Fitting an antibody to a DUF2188 domain protein

The antibody in this run covers a patch where a helix, neighboring strands and a loop meet, and it reaches across to the target's C-terminal tail. That target is a DUF2188 domain-containing protein from an unclassified Caudoviricetes phage. Every structure and binding effect here is a prediction and may be mistaken.

Target sequence: MAKTVDALPTVETAPWRKYADGKAWQLDTQTDLDPPTTAAKARQAAYAWARRNGFQGSFRTDGEHTLYLEMHPAEAAGE

Starting antibody Fv: VH: QVQLQQSGPELVRPGVSVKISCKGSGYTFTDYNMHWVKQSHAESLEWIGVINPGKGKTNYNQKFKDKATMTVDISSSTAYLELARLTSEDSAIYYCARSRRRHTEFDYWGQGTLVTVSS VL: DIVMTQTPKFLLVSAGDKVTITCKASQSIDLMITWYQQKPGQSPKLLIYYASVRHTGVPDRFTGSGYGTDFTFTISTVQAEDLAVYFCQQGTKLPYTFGGGTKVEIK

Folding the sequences together gives this model.
Amino acid sequence: MAKTVDALPTVETAPWRKYADGKAWQLDTQTDLDPPTTAAKARQAAYAWARRNGFQGSFRTDGEHTLYLEMHPAEAAGE
Amino acid sequence: QVQLQQSGPELVRPGVSVKISCKGSGYTFTDYNMHWVKQSHAESLEWIGVINPGKGKTNYNQKFKDKATMTVDISSSTAYLELARLTSEDSAIYYCARSRRRHTEFDYWGQGTLVTVSS
Amino acid sequence: DIVMTQTPKFLLVSAGDKVTITCKASQSIDLMITWYQQKPGQSPKLLIYYASVRHTGVPDRFTGSGYGTDFTFTISTVQAEDLAVYFCQQGTKLPYTFGGGTKVEIK
């Protein structure tokens, strides 16, 4: 039965969260992501996810299937 | 083997200043930021501020800007917190805690320094 | 300042129980919440940062979730050594602010 709600629920897109720990990661976008994708598409998705979640970082592709990434908070004290 | 070793407890009269030390070892002191946190008796933690030892830059919680002064001595890998014109409201445990630069979590904390202001 | 409302303030549980602690931020902090454990007579210890990232060496029974304003910290099967006060901390906006703490006691 349809009903009104106070606000739309918020849903976080899962695959990027586990790499948002401040460490540098190397991903094979064919085997480390589901569904498999290109490095260029993965970079764009990771960057969008980071912006949406208060992160920024470095996102660099190497060939069609390698993505390097490192994320940190967009703002922090002492900077 | 990262360790933050703080100076011992202080029992002082109102109106006096106190200077607390925090010596970092087991890491490169200038690669991390140092934070200071006040723990009042209740379940209460308050962020005092941060100092970046490499740059000397500070950010203070506005609440503490006229109470606290943070400094570092890079040659001894030691951070300092000076608390001015103490009152009974300043009685607390004071912690130093470090963070990675550009990060917000405090991964190592000193053992705390008890400051007691008695009248 | 961002107010972190932490509930409950006190839990009395048996070993093996699930513990759930929540923090609500007065405005969005994205994922920038950190959870600390403070055992009696000790300084705080980092457990979880960025809502769900476990710090090195933290047992799997400690988990965190949430984003925006509503965050949850869970101990799946509480053990006697988990007797502590637990605090959340937001890291989005200065001054950094903490929740009021949750004291967990084991029967």

Residues are numbered sequentially along each chain. Each mutant is made from the best design so far, the parent, and compared with it.

We begin with heavy-chain K57F+R102W and light-chain D30H. Predicted affinity: much worse. In the parent, heavy-chain Arg102 lies against the target's His72 and Glu79, and light-chain Asp30 touches its Asn53. The mutant has no reliable pose, so we cannot see what replaces those contacts.

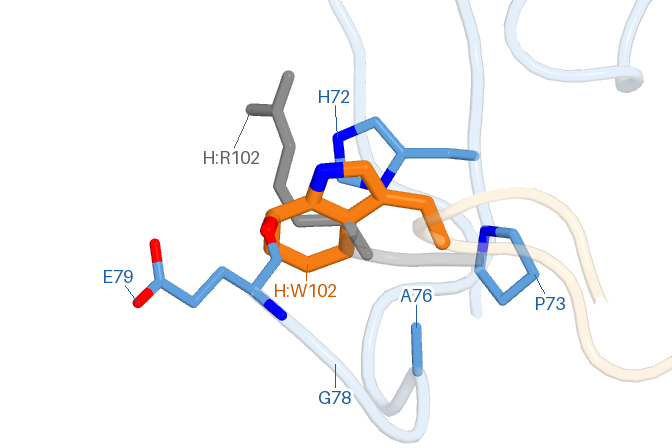
Heavy-chain R102W near target His72 and Glu79, with old side chains gray, new ones orange and target residues blue. Dashes in these pictures mark polar contacts in a single prediction; the text counts only contacts that most of the models share.

Our calculations indicate that heavy-chain H103I with light-chain V53A+L94A strongly disfavors complex formation. The original residues cover the target's His72 and Pro73, Asp21, and Ala77, respectively. The alanines may leave gaps, though no dependable structure emerges to confirm it.

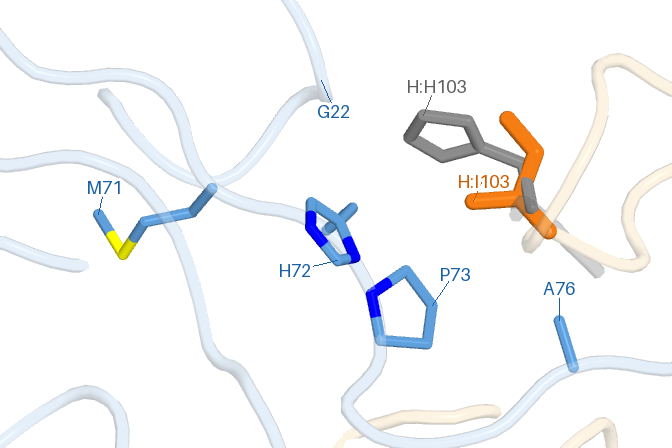
Heavy-chain H103I on the parent's pose, near target His72 and Pro73.

In our screen, light-chain D30W+L31K+L94V is predicted to weaken binding sharply. The parent's Leu31 nestles against the target's Trp49, Asn53 and Phe55. The mutant's placement is uncertain, but a charged lysine seems a poor match for that largely aromatic surface.

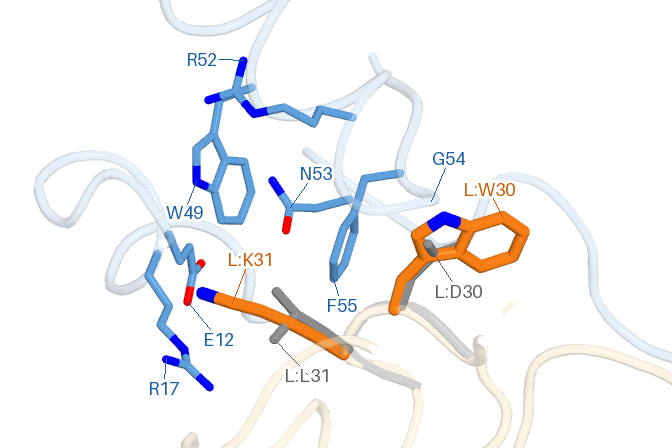
Light-chain D30W+L31K on the parent's pose, near target Trp49, Asn53 and Phe55.

Per the model, heavy-chain N33G+V50L with light-chain L31V probably impairs recognition severely. Heavy-chain Asn33 hydrogen-bonds to the target's Glu79 and Ala77 backbone, and Val50 rests on that same alanine. No trustworthy pose results, although glycine clearly has no side chain to make those bonds.

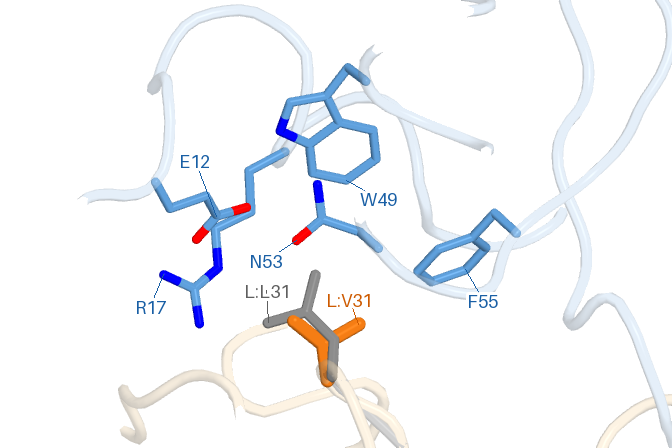
Light-chain L31V on the parent's pose, near target Trp49 and Phe55.

Next is heavy-chain D107I with light-chain L31A+M32Y. Predicted affinity: far lower. Heavy-chain Asp107 has no stable contact to lose, while light-chain Leu31 and Met32 share the target's Phe55. Shrinking one and enlarging the other may spoil the fit, but the complex is too uncertain to tell.

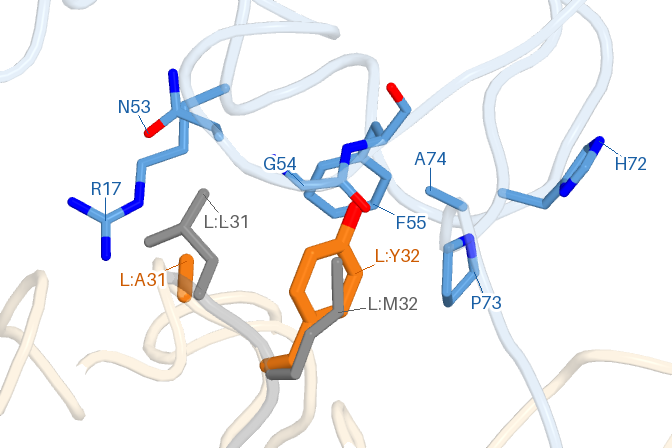
Light-chain L31A+M32Y on the parent's pose, near target Phe55 and Pro73.

By our calculations, heavy-chain V50I with light-chain Y50L+L94Q makes the complex much less favorable. Light-chain Tyr50 spreads over the target's Asp21, Phe55 and Pro73, while the other mutations flank its Ala77. There is no convincing pose, though leucine lacks the flat face that suits aromatic and proline rings.

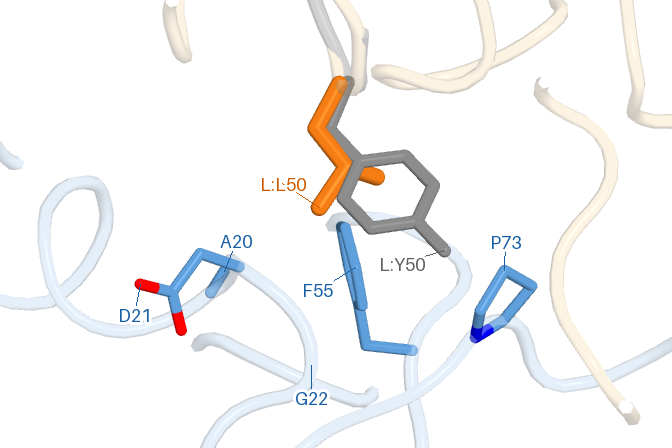
Light-chain Y50L on the parent's pose, near target Asp21, Phe55 and Pro73.

Heavy-chain R102G+H103Q with light-chain D30R is predicted to weaken binding greatly. Both heavy-chain residues originally lean on the target's His72. Glycine gives up side-chain packing and may loosen CDR-H3, an inference with no settled pose behind it.

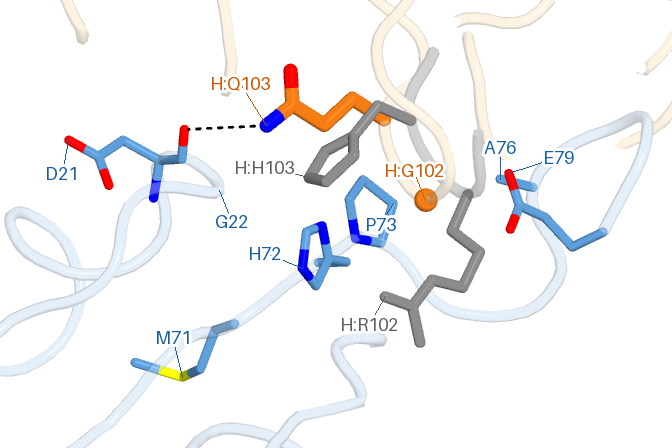
Heavy-chain R102G+H103Q near target His72, Pro73 and Glu79.

Per the model, heavy-chain R102H with light-chain D30F+V53N probably enhances recognition greatly. Heavy-chain His102 keeps arginine's packing on the target's His72 and Glu79, along with the backbone hydrogen bond to Glu79. Light-chain Phe30 extends from the target's Asn53 to Gly54, where the lack of a side chain can let a ring lie close. Light-chain Asn53 still touches the target's Asp21 and adds a hydrogen bond to its Ala20 backbone, which valine's side chain cannot make.

Heavy-chain Val50 also picks up the target's Gly78, and light-chain Tyr67 reaches the target's Asn53. The credit cannot be divided among the mutations, and all three carry forward in the new parent.

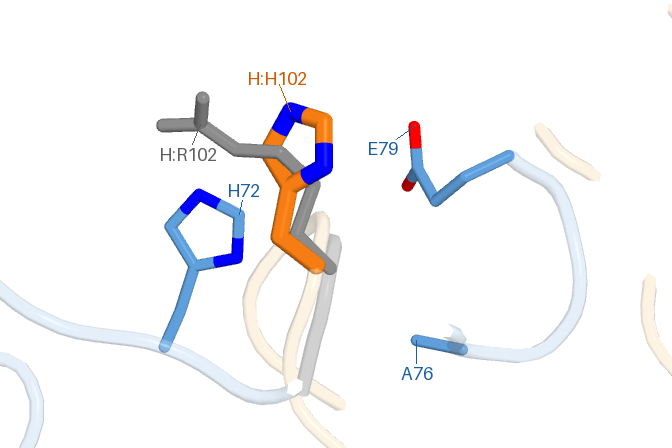
Heavy-chain R102H near target His72, Ala76 and Glu79.

Now comes heavy-chain V50F with light-chain Y49H+Y96K. Predicted affinity: much worse. Light-chain Tyr49 and Tyr96 hydrogen-bond to the target's backbone at Asp21 and Ala77, and heavy-chain Val50 sits against its Ala77 and Gly78. The mutant cannot be placed reliably, but losing both tyrosines could plausibly cost both anchors.

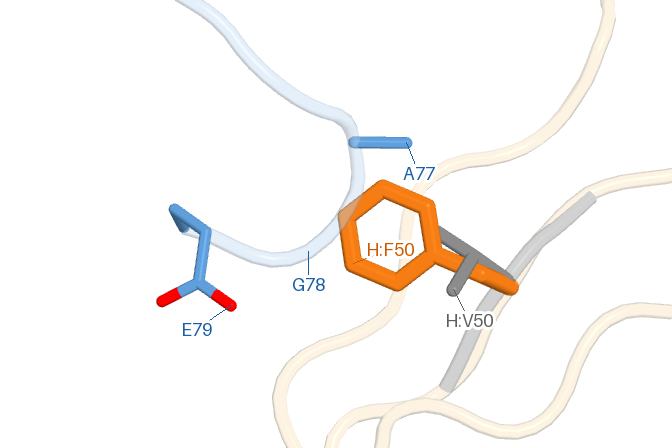
Heavy-chain V50F on the parent's pose, near target Ala77 and Gly78.

Our calculations indicate that heavy-chain H102L+H103K with light-chain Y49H strongly disfavors the complex. Heavy-chain Leu102 still touches the target's His72 and Glu79 but loses the backbone bond, while Lys103 leaves His72 and Pro73 for Asp21. Light-chain His49 fails to hold Asp21 as tyrosine does. Several tail contacts vanish, and heavy-chain Arg100 ends up near the target's Lys23, a likely repulsion.

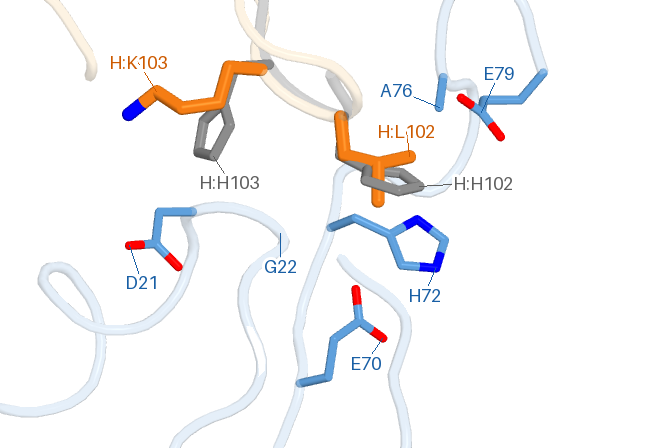
Heavy-chain H102L+H103K near target Asp21, His72 and Glu79, with the parent laid onto the mutant's pose.

In our screen, light-chain F30D+S52W+T92S is predicted to weaken binding substantially. Ser52 and Thr92 only graze the target's Arg17 and Glu75, while the return to Asp30 removes the ring covering its Asn53 and Gly54. Without a credible pose, the cause stays open.

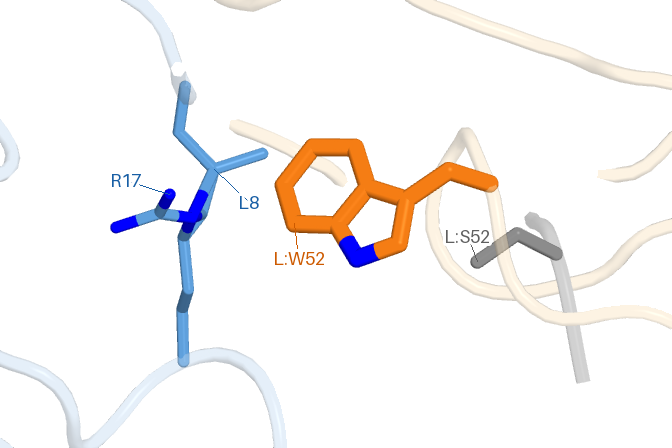
Light-chain S52W near target Leu8 and Arg17.

Per the model, heavy-chain K55P with light-chain F30W+Y49E probably harms recognition badly. Heavy-chain Lys55 merely brushes the target's Glu79, but light-chain Glu49 would put a negative charge where tyrosine meets the target's acidic Asp21. The mutant's position is unresolved, so repulsion is only a guess.

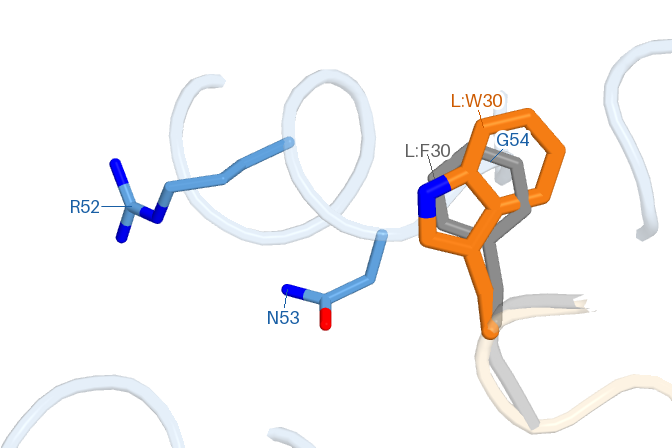
Light-chain F30W on the parent's pose, near target Asn53 and Gly54.

Next is heavy-chain H102R+T104L with light-chain Y96L. Predicted affinity: worse. Restored heavy-chain Arg102 touches the target's His72 and Ala76 but misses Glu79, and Leu104 gives up threonine's contact with Pro73. Light-chain Leu96 loses the target's Ala77, as do heavy-chain Trp47 and Val50. The tail seems to slip, despite a new bond elsewhere from light-chain Tyr67 to the target's Arg52 backbone.

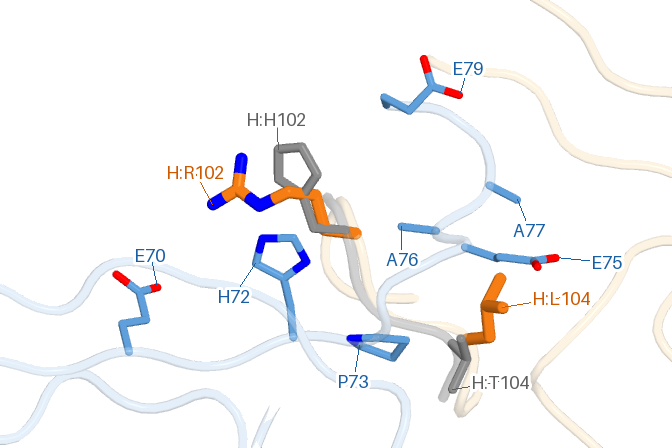
Heavy-chain H102R+T104L near target His72, Pro73 and Glu79.

Our calculations indicate that heavy-chain N33R with light-chain M32I+Y50W favors complex formation. Heavy-chain Arg33 trades asparagine's hydrogen bonds for a salt bridge with the target's Glu79. Light-chain Ile32 keeps the target's Phe55 and Pro73 but releases Gly54. Light-chain Trp50 holds the same pair as tyrosine, and its broader ring also reaches Ala20, Asp21, Gly22 and His72.

Heavy-chain Arg100 loses its bond to the target's Asp21 backbone, and His103 leaves the target's His72. Wider coverage and charge pairing plausibly outweigh those losses, though neither is tested alone. This mutant becomes the parent.

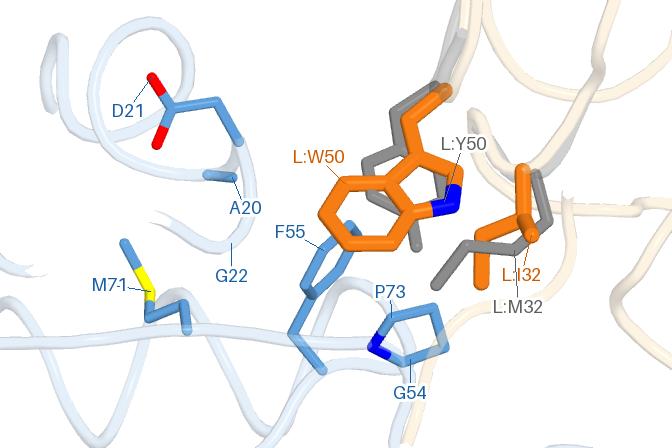
Light-chain M32I+Y50W near target Asp21, Phe55 and Pro73.

Heavy-chain R33K+N59L with light-chain A51E is predicted to weaken binding. Heavy-chain Lys33 keeps the Glu79 salt bridge and bonds to the target's Ala77 backbone, and light-chain Glu51 pairs with the target's Arg17. However, heavy-chain Leu59 cannot make asparagine's bond to the target's Gly78. Bonds from heavy-chain Lys57 to Glu79 and light-chain Gly66 to Arg17 also go. The added contacts apparently fail to compensate.

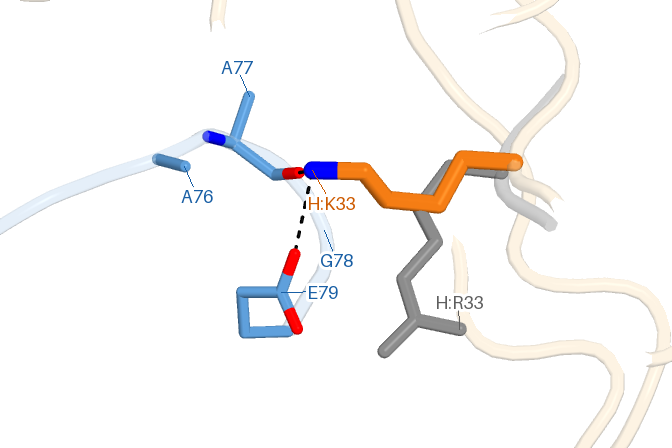
Heavy-chain R33K near target Ala77, Gly78 and Glu79.

Per the model, heavy-chain R33S+H102G+H103L probably impairs recognition severely. His103 has only faint contacts by now, but Arg33 and His102 both hold the target's Glu79. No firm pose emerges, and removing both the charge and the ring is a reasonable suspect.

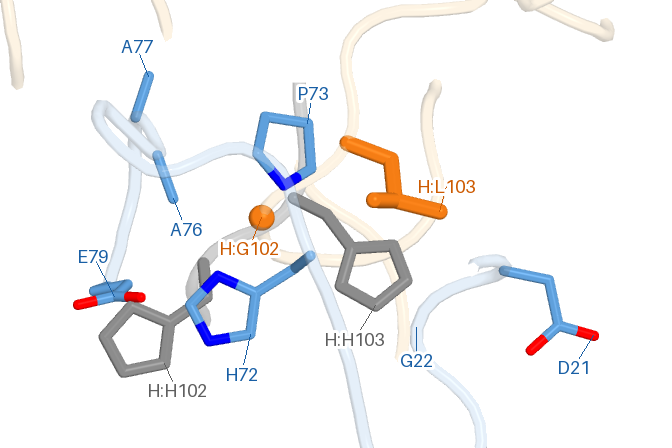
Heavy-chain H102G+H103L near target His72 and Glu79.

Then comes light-chain L31Y+Y49S+Y96R. Predicted affinity: far worse. Tyr31 keeps leucine's contacts with the target's Arg17, Trp49 and Phe55 and adds bonds to the Arg17 and Ala20 backbone. But Ser49 loses the target's Asp21, and Arg96 abandons Ala77 for the Glu75 backbone. Heavy-chain contacts with the tail erode, and heavy-chain Arg100 again approaches the target's Lys23. The lost anchors probably outweigh the new bonds.

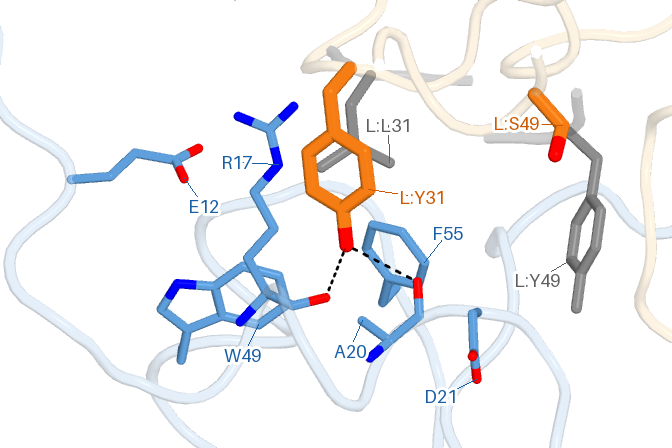
Light-chain L31Y+Y49S near target Arg17, Asp21, Trp49 and Phe55.

The best design carries heavy-chain N33R+R102H and light-chain D30F+M32I+Y50W+V53N. It is predicted to bind far better than the start, with moderate confidence in its interface.

Final sequence: VH: QVQLQQSGPELVRPGVSVKISCKGSGYTFTDYRMHWVKQSHAESLEWIGVINPGKGKTNYNQKFKDKATMTVDISSSTAYLELARLTSEDSAIYYCARSRRHHTEFDYWGQGTLVTVSS VL: DIVMTQTPKFLLVSAGDKVTITCKASQSIFLIITWYQQKPGQSPKLLIYWASNRHTGVPDRFTGSGYGTDFTFTISTVQAEDLAVYFCQQGTKLPYTFGGGTKVEIK

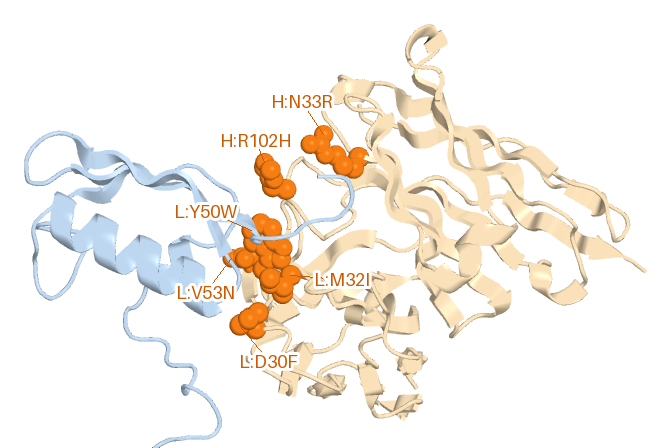
The whole final complex, with the target pale blue, the antibody pale orange and side chains that differ from the start as orange spheres.

The predictions favor a binder that holds both the target's folded body and its tail. On the body, they favor nonpolar side chains around the target's Trp49, Phe55 and Pro73: light-chain Leu31, Ile32 and a broad Trp50, with Phe30 over the neighboring Gly54. The loop at the target's Ala20 and Asp21 suits neutral hydrogen-bond partners, here light-chain Asn53 and Tyr49.

On the tail, the target's Ala77 is cradled by heavy-chain Trp47 and Val50 and light-chain Leu94 and Tyr96. Its Gly78 backbone takes bonds from heavy-chain Asn52 and Asn59, while its Glu79 suits a positive heavy-chain Arg33, supported by Lys57 and His102.

The predictions argue against replacing light-chain Tyr49, Tyr96 or Leu31, enlarging heavy-chain Val50, cutting heavy-chain position 102 to glycine, or trading backbone hydrogen bonds for an extra salt bridge. Since every mutant combines several mutations, these are preferences inferred from groups of changes.